# Design review: a helical minibinder against ribosomal protein L24

Target, 50S ribosomal protein L24 from Thermoplasmatales: MYRKMEVSLSKDLRKKYGIRSFPVIKGDVVKVISGSKRGEGGKVAEVDHAAGLVVVEGITIAKADGKQKGFGIQPEKLQITHLDLSRGDRFDKIKSLAARKNIVVETPEPEPAETKQEEKAEPEETGEEPVAEEKAEVDEDDKQN

Starting binder, 63 residues: SLEAVYEFFMNIFDFLDYLIDYYLEELEKGRVNEKEGEAIVDILAMIRARIRNYMYDFFEYYQ

The two are predicted to dock like this:
Amino acid sequence: MYRKMEVSLSKDLRKKYGIRSFPVIKGDVVKVISGSKRGEGGKVAEVDHAAGLVVVEGITIAKADGKQKGFGIQPEKLQITHLDLSRGDRFDKIKSLAARKNIVVETPEPEPAETKQEEKAEPEETGEEPVAEEKAEVDEDDKQN
Amino acid sequence: SLEAVYEFFMNIFDFLDYLIDYYLEELEKGRVNEKEGEAIVDILAMIRARIRNYMYDFFEYYQ
């Protein structure tokens, strides 16, 4: 049943990971691609597996009962724009799937230097981050283009 | 074979994802009527979901 809660990845993410869609979880960031909420997006607040719906932070309906309710969105109307990779088992699975396409996925490090641009000159020479994000090798031309 | 059927589904999804991305871009750039483009994306997304669910049921049954 959990497979039907797959949400398509954005074009950029499909190129980055080589993955077409993935089971959505709380914490992923999504964008609504169709329906009344098209163009809105946010972090997934809840995944209702029984109803097959996804609730997104900031997308709610106020009903006559006076309660604010999360607006349930069908997974097919969403697109993942950012994957939550904080769970190691999920990250490992994504890395494994990307490797089948010869795509190297780096650990999603919080920028240890959320350092402003003004400091980037010094960090380069320290060399303490030799495995920086260098996925240039996966930006080769797509034969379809 | 089951592998060939799987590849068939994957090709369908590649095509649907391409079309959805295409119309999303056309909507953004105003090169398509907004109501028509939205309806097309909605239809494509619905088709993709139904085929995906069918594929899962198909392989669950035959595995």

The site on the target combined basic side chains (Lys11, Arg14, Arg20, Arg38 and Lys77), polar strand residues (Glu6, Ser8 and Ser21) and a loop carrying Ile33, Ser34 and Gly35. The binder met it with two helices, the first lying against target Arg20, Arg14 and Ile33, and the second running from target Arg38 past Ser34 and Glu76 to Ser8 and Glu6.

All structures here were predicted, and every judgment of binding was computed from them rather than measured. Each candidate was built on the best design up to that point, called the baseline, and compared with it.

## The Arg38 loop and the middle of the site

The first candidate changed binder glutamate 38 to aspartate. The glutamate had rested against target Arg38 and formed a salt bridge with it. With this substitution, the predicted hold on the target tightened greatly, and the candidate became the baseline. Asp38 kept the bridge and added a hydrogen bond to the backbone of target Gly35, while binder Leu27 settled against the arginine. Being one methylene shorter probably let the acid serve both partners.

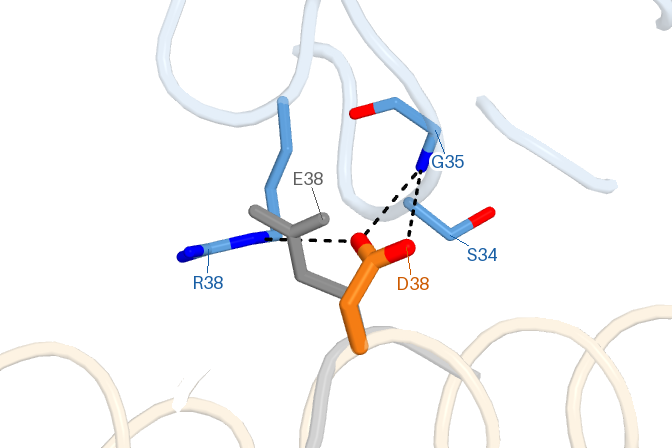
Glutamate 38 to aspartate, with the old binder laid onto the new pose, the old side chain in gray, the new in orange, and target Ser34, Gly35 and Arg38 in blue. Each close-up shows one of several predicted models, with close polar atoms joined by dashes; only those that persist from model to model count as bonds in the text.

Binder aspartate 21 to tryptophan was paired with arginine 48 to histidine. Asp21 had touched target Lys11 and bridged to Arg14, and Arg48 had hydrogen-bonded to target Ser8 while lying near the like charge of Arg14. For this pair, the model expected binding to fall sharply. The binder could not be placed reliably, so no new contacts could be read. Losing polar partners may have mattered, but neither substitution could be blamed alone.

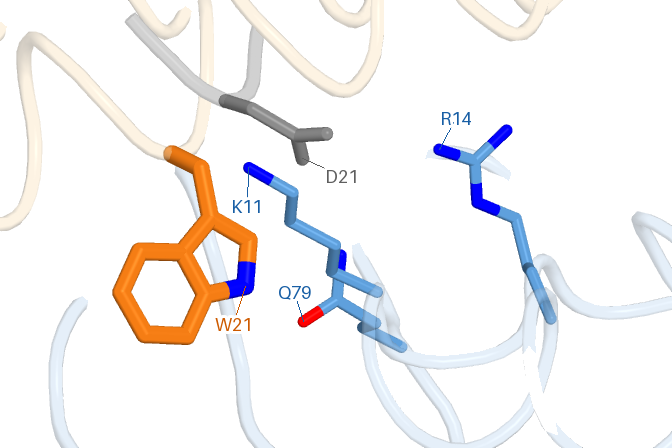
Aspartate 21 to tryptophan, with target Lys11, Arg14 and Gln79.

Binder aspartate 38 to alanine removed the carboxylate that engaged target Gly35 and Arg38. Set against the baseline, this variant was a weaker binder in the prediction. Alanine merely leaned on the arginine, and contacts shifted as far away as target Arg20, which lost binder Phe13 and Asp17 but gained Met10. The missing salt bridge and hydrogen bond at position 38 were the likely cause.

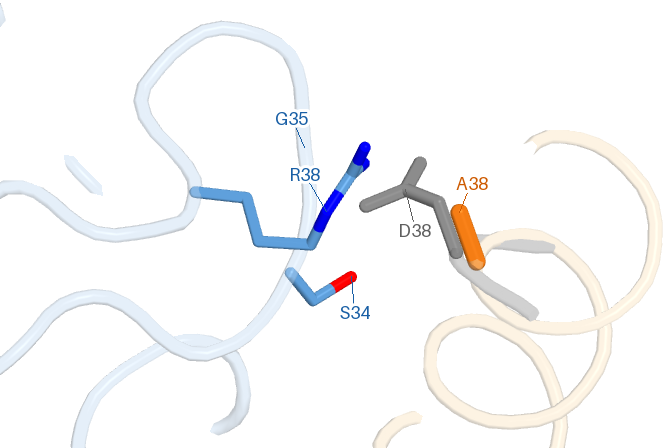
Aspartate 38 to alanine, with target Ser34, Gly35 and Arg38.

Binder aspartate 38 to threonine offered the same target partners a hydroxyl. The model's output was severely impaired binding. Threonine hydrogen-bonded to target Arg38 but not to Gly35, binder Asp42 lost its bridge to target Lys77, and binder Asp21 left target Lys11. A neutral polar group apparently could not replace the charge, though the contacts did not clearly explain why it fared worse than alanine.

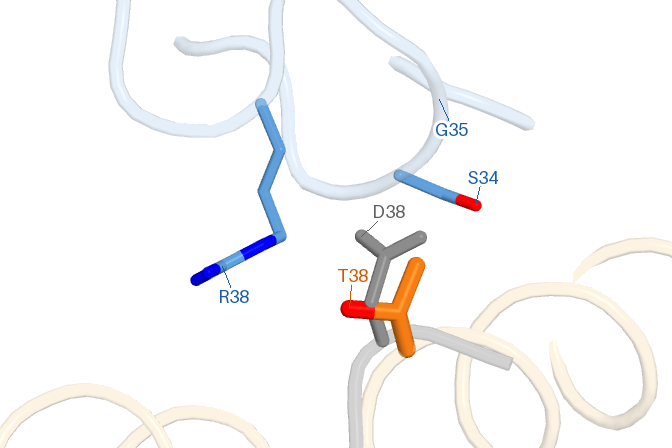
Aspartate 38 to threonine, with target Ser34, Gly35 and Arg38.

Binder alanine 45 to tyrosine came with arginine 50 to histidine. Ala45 had only grazed target Ile33 and Glu76, and Arg50 had no lasting partner. The pair amounted to a large downgrade in predicted binding, and no dependable arrangement of the complex emerged. A ring at position 45 may have been too bulky, although this candidate did not separate the two changes.

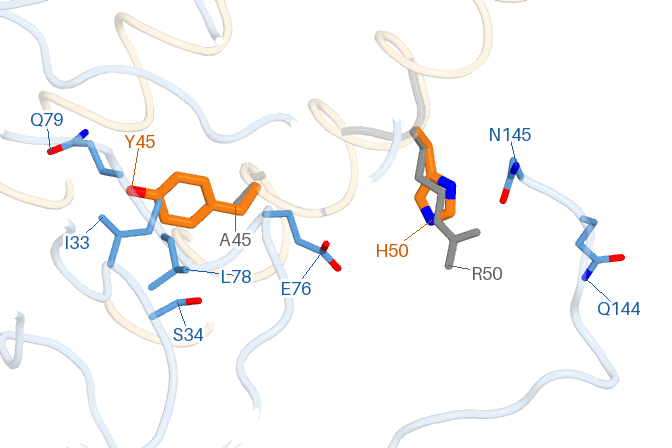
Alanine 45 to tyrosine and arginine 50 to histidine, laid onto the earlier design's pose, with target residues including Ile33, Ser34 and Glu76.

## Around Arg20 and Arg14

Binder methionine 10 to glutamate replaced a side chain that only brushed target Arg20. With it, the modelled grip tightened, and Glu10 joined Asp38 in the baseline. The new residue made a salt bridge and a backbone hydrogen bond with target Arg20. A complementary charge probably turned a marginal contact into a useful one.

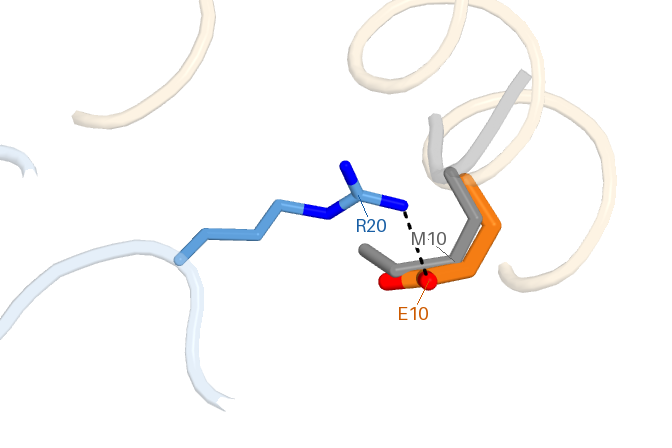
Methionine 10 to glutamate, with target Arg20.

Binder aspartate 21 to tyrosine altered the residue that touched target Lys11 and paired with Arg14. Here the model expected binding to fall. Tyrosine lay against target Ser10, Lys11 and Arg14 and hydrogen-bonded to the backbone of Leu9. That broader contact seemingly did not repay the lost salt bridge, a reading that also fitted the tryptophan candidate.

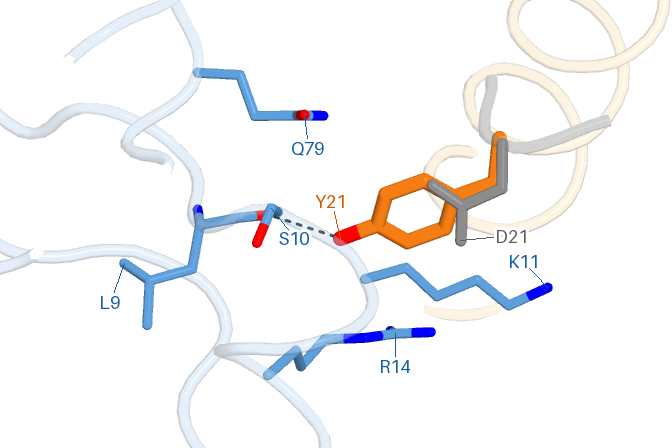
Aspartate 21 to tyrosine, with target Leu9, Ser10, Lys11, Arg14 and Gln79.

## The strand edge and the Ile33 patch

Binder asparagine 53 to aspartate added a charge at a position with no consistent target contact. The variant was computed to bind about as well as the baseline and was not kept. Asp53 found no steady partner either, suggesting that an extra acid needed a base within reach to help.

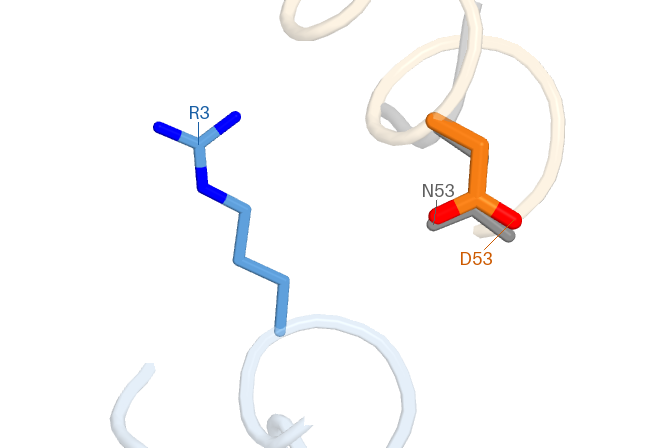
Asparagine 53 to aspartate, with target Arg3.

Binder leucine 24 to methionine exchanged a hydrophobic side chain resting on target Ile33 for a more flexible one. The model returned essentially unaltered binding, and leucine stayed. Methionine covered the same isoleucine, so either residue apparently supplied enough nonpolar surface.

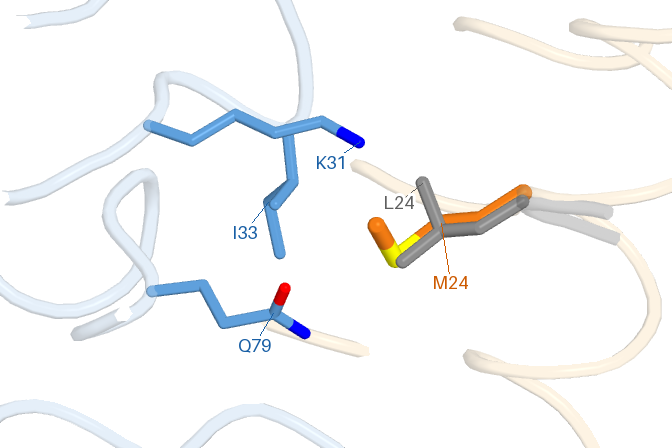
Leucine 24 to methionine, with target Lys31, Ile33 and Gln79.

Binder alanine 45 to leucine enlarged the residue that skimmed target Ile33 and Glu76. This was a downgrade in predicted binding. Leucine reached Ile33, but binder Val41, Asp42 and Ala49 lost their packing against target Ile33, Ser34 and Glu76, respectively. The added bulk probably propped the helix away from the surface, as tyrosine may have done earlier.

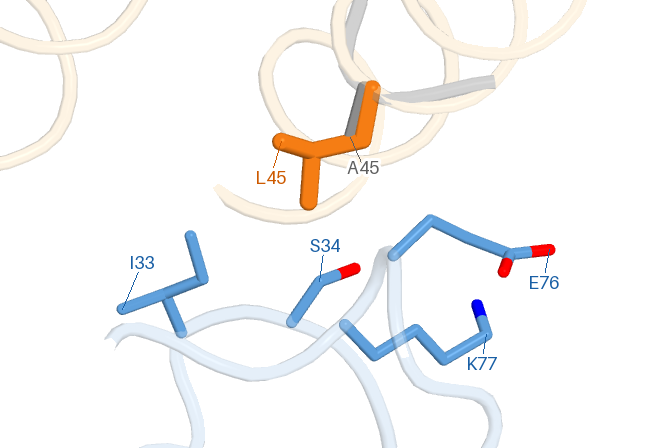
Alanine 45 to leucine, with the old binder laid onto the new pose beside target Ile33, Ser34, Glu76 and Lys77.

Binder aspartate 38 to glutamate and aspartate 42 to glutamate lengthened two acids together. Asp38 had held target Gly35 and Arg38, while Asp42 had hydrogen-bonded to target Ser34 and bridged to Lys77. With both changed, the predicted hold loosened. Glu38 kept its salt bridge but missed Gly35, Glu42 scarcely reached Ser34, and binder Leu27 left target Arg38. Since charge was conserved, length seemed to matter, though the share due to position 42 was not isolated.

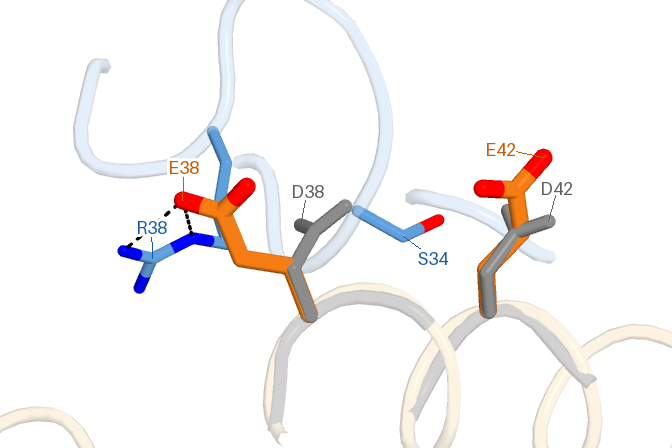
Aspartates 38 and 42 to glutamate, with the old binder laid onto the new pose beside target Ser34 and Arg38.

Binder arginine 52 to leucine replaced a hydrogen-bond partner of target Ser8. For this substitution, the model expected binding to drop. Leucine made only glancing contact with target Glu6 and Ser21, and binder Arg48 moved its hydrogen bond from target Ser8 to the backbone of Arg20. These polar strands probably suited a long hydrogen-bond donor better than a hydrocarbon.

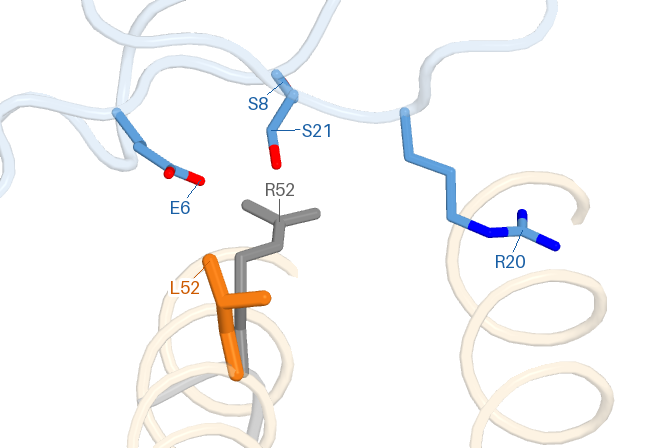
Arginine 52 to leucine, with target Glu6, Ser8, Arg20 and Ser21.

## The flanks of the site and neighbouring helix positions

Binder leucine 27 to lysine changed a residue lying against target Arg38. Beside the baseline, the variant was predicted to be a much weaker binder. Lysine brought a positive charge close to that arginine, which lost its bridge to binder Glu34. Binder Asp38 let go of target Gly35, and binder Asp42 turned from target Lys77 to Gly35 and Arg38. Repulsion likely disturbed the whole network.

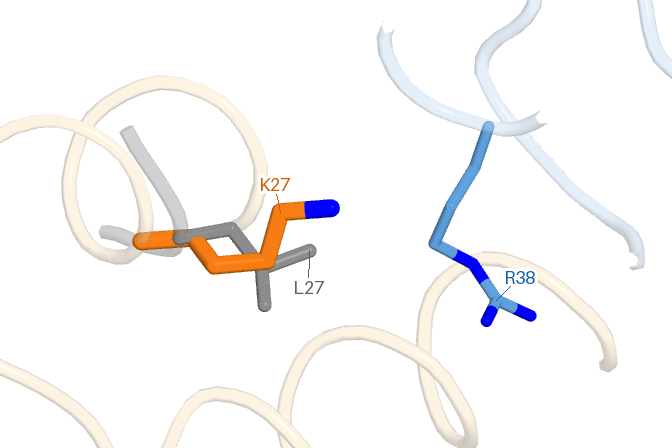
Leucine 27 to lysine, with target Arg38.

Binder isoleucine 51 to threonine was combined with methionine 55 to lysine, at positions without persistent target contact. The model reported improved binding, and both substitutions entered the baseline. Neither new residue engaged the target steadily, although binder Arg52 now rested on target Glu6. The contacts did little to explain the gain, and neither change could be credited alone.

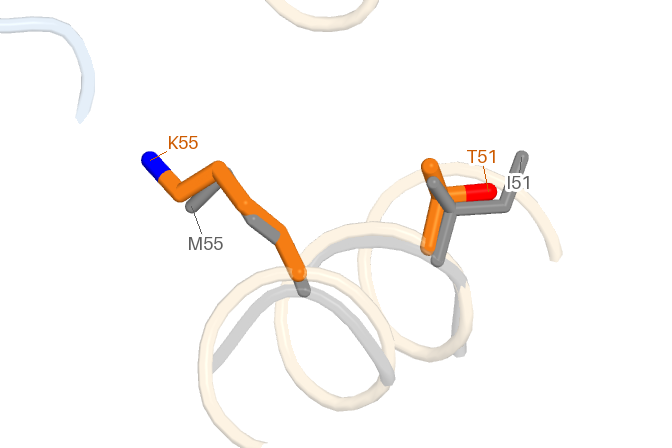
Isoleucine 51 to threonine and methionine 55 to lysine, with no target residue near enough to draw.

Binder phenylalanine 13 to proline replaced a ring lying on target Arg20. It proved a large downgrade in modelled binding. Proline still touched the arginine, but binder Glu10 lost both its salt bridge and its backbone hydrogen bond there. Proline lacks the amide hydrogen used in helical bonding and probably distorted this turn.

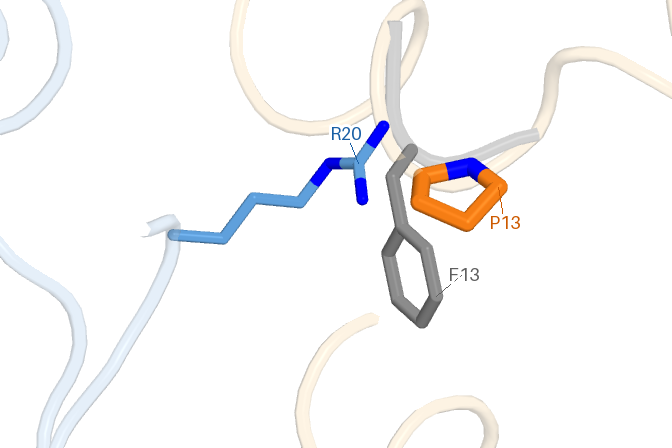
Phenylalanine 13 to proline, with the old binder laid onto the new pose beside target Arg20.

Binder aspartate 38 to phenylalanine put a ring where the acid had met target Gly35 and Arg38. With it, the computed hold loosened greatly. The ring lay against the arginine, which lost binder Leu27 and Glu34, and binder Val41 came off target Ile33. Binder Asp42 picked up the bond to target Gly35, but that apparently could not offset the lost charge and added bulk.

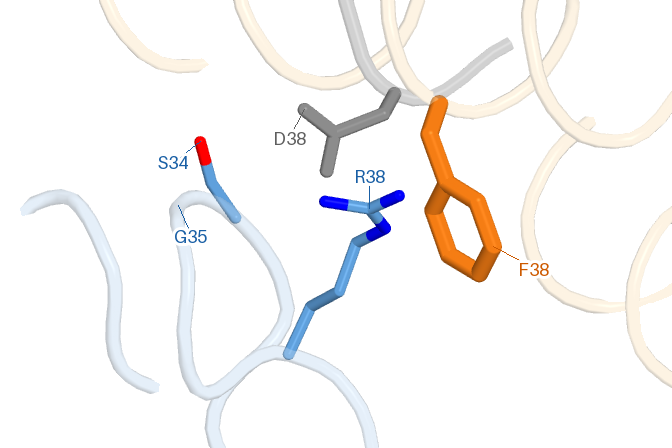
Aspartate 38 to phenylalanine, with target Ser34, Gly35 and Arg38.

Binder tyrosine 56 to arginine replaced a residue that touched target Lys4 and Glu6 and hydrogen-bonded to the latter. The model expected binding to stay about level, and tyrosine was retained. Arginine sat near the like charge of target Lys4, and binder Arg52 lost its contact with target Glu6. That this cost so little suggested a forgiving edge of the interface.

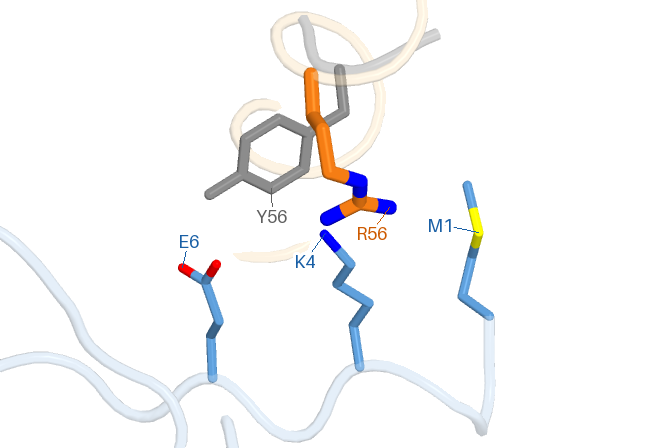
Tyrosine 56 to arginine, with target Met1, Lys4 and Glu6.

## The whole interface

The best design carried methionine 10 to glutamate, glutamate 38 to aspartate, isoleucine 51 to threonine and methionine 55 to lysine. It was predicted to bind far better than the starting binder, with a confidently modelled interface.

Final binder: SLEAVYEFFENIFDFLDYLIDYYLEELEKGRVNEKEGDAIVDILAMIRARTRNYKYDFFEYYQ

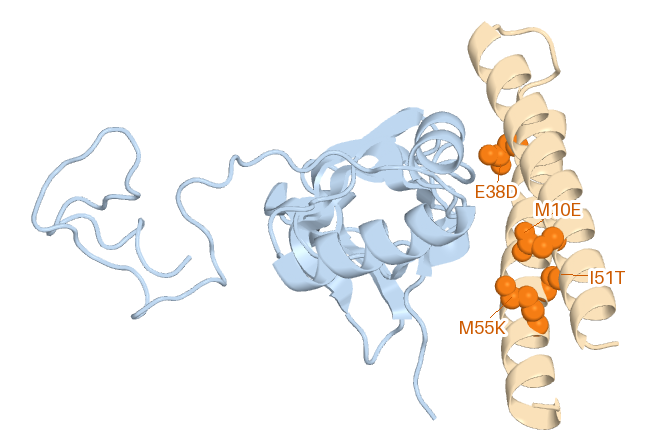
The final complex, with the target pale blue, the binder pale orange and side chains that differ from the start as orange spheres.

The predictions favored acids placed precisely against the target's basic residues. On the first helix, binder Glu10, Asp14, Asp17 and Asp21 formed a row facing target Arg20 and Arg14. On the second, position 38 preferred aspartate to every alternative tried, probably because it alone engaged both target Arg38 and the Gly35 backbone. Binder Glu34 and Asp42 supported it with bridges to target Arg38 and Lys77, respectively.

Among these acids, the favored binder kept leucine or methionine at 24 and valine at 41 against target Ile33, leucine at 27 against target Arg38, and a small residue at 45. Binder Arg48 and Arg52 supplied hydrogen bonds to target Ser8, while binder positions 53 and 56 tolerated the changes tried. The predictions argued against an aromatic ring at binder position 21, a neutral or longer side chain at 38, bulk at 45, a positive charge at 27, a hydrocarbon at 52 and proline at 13.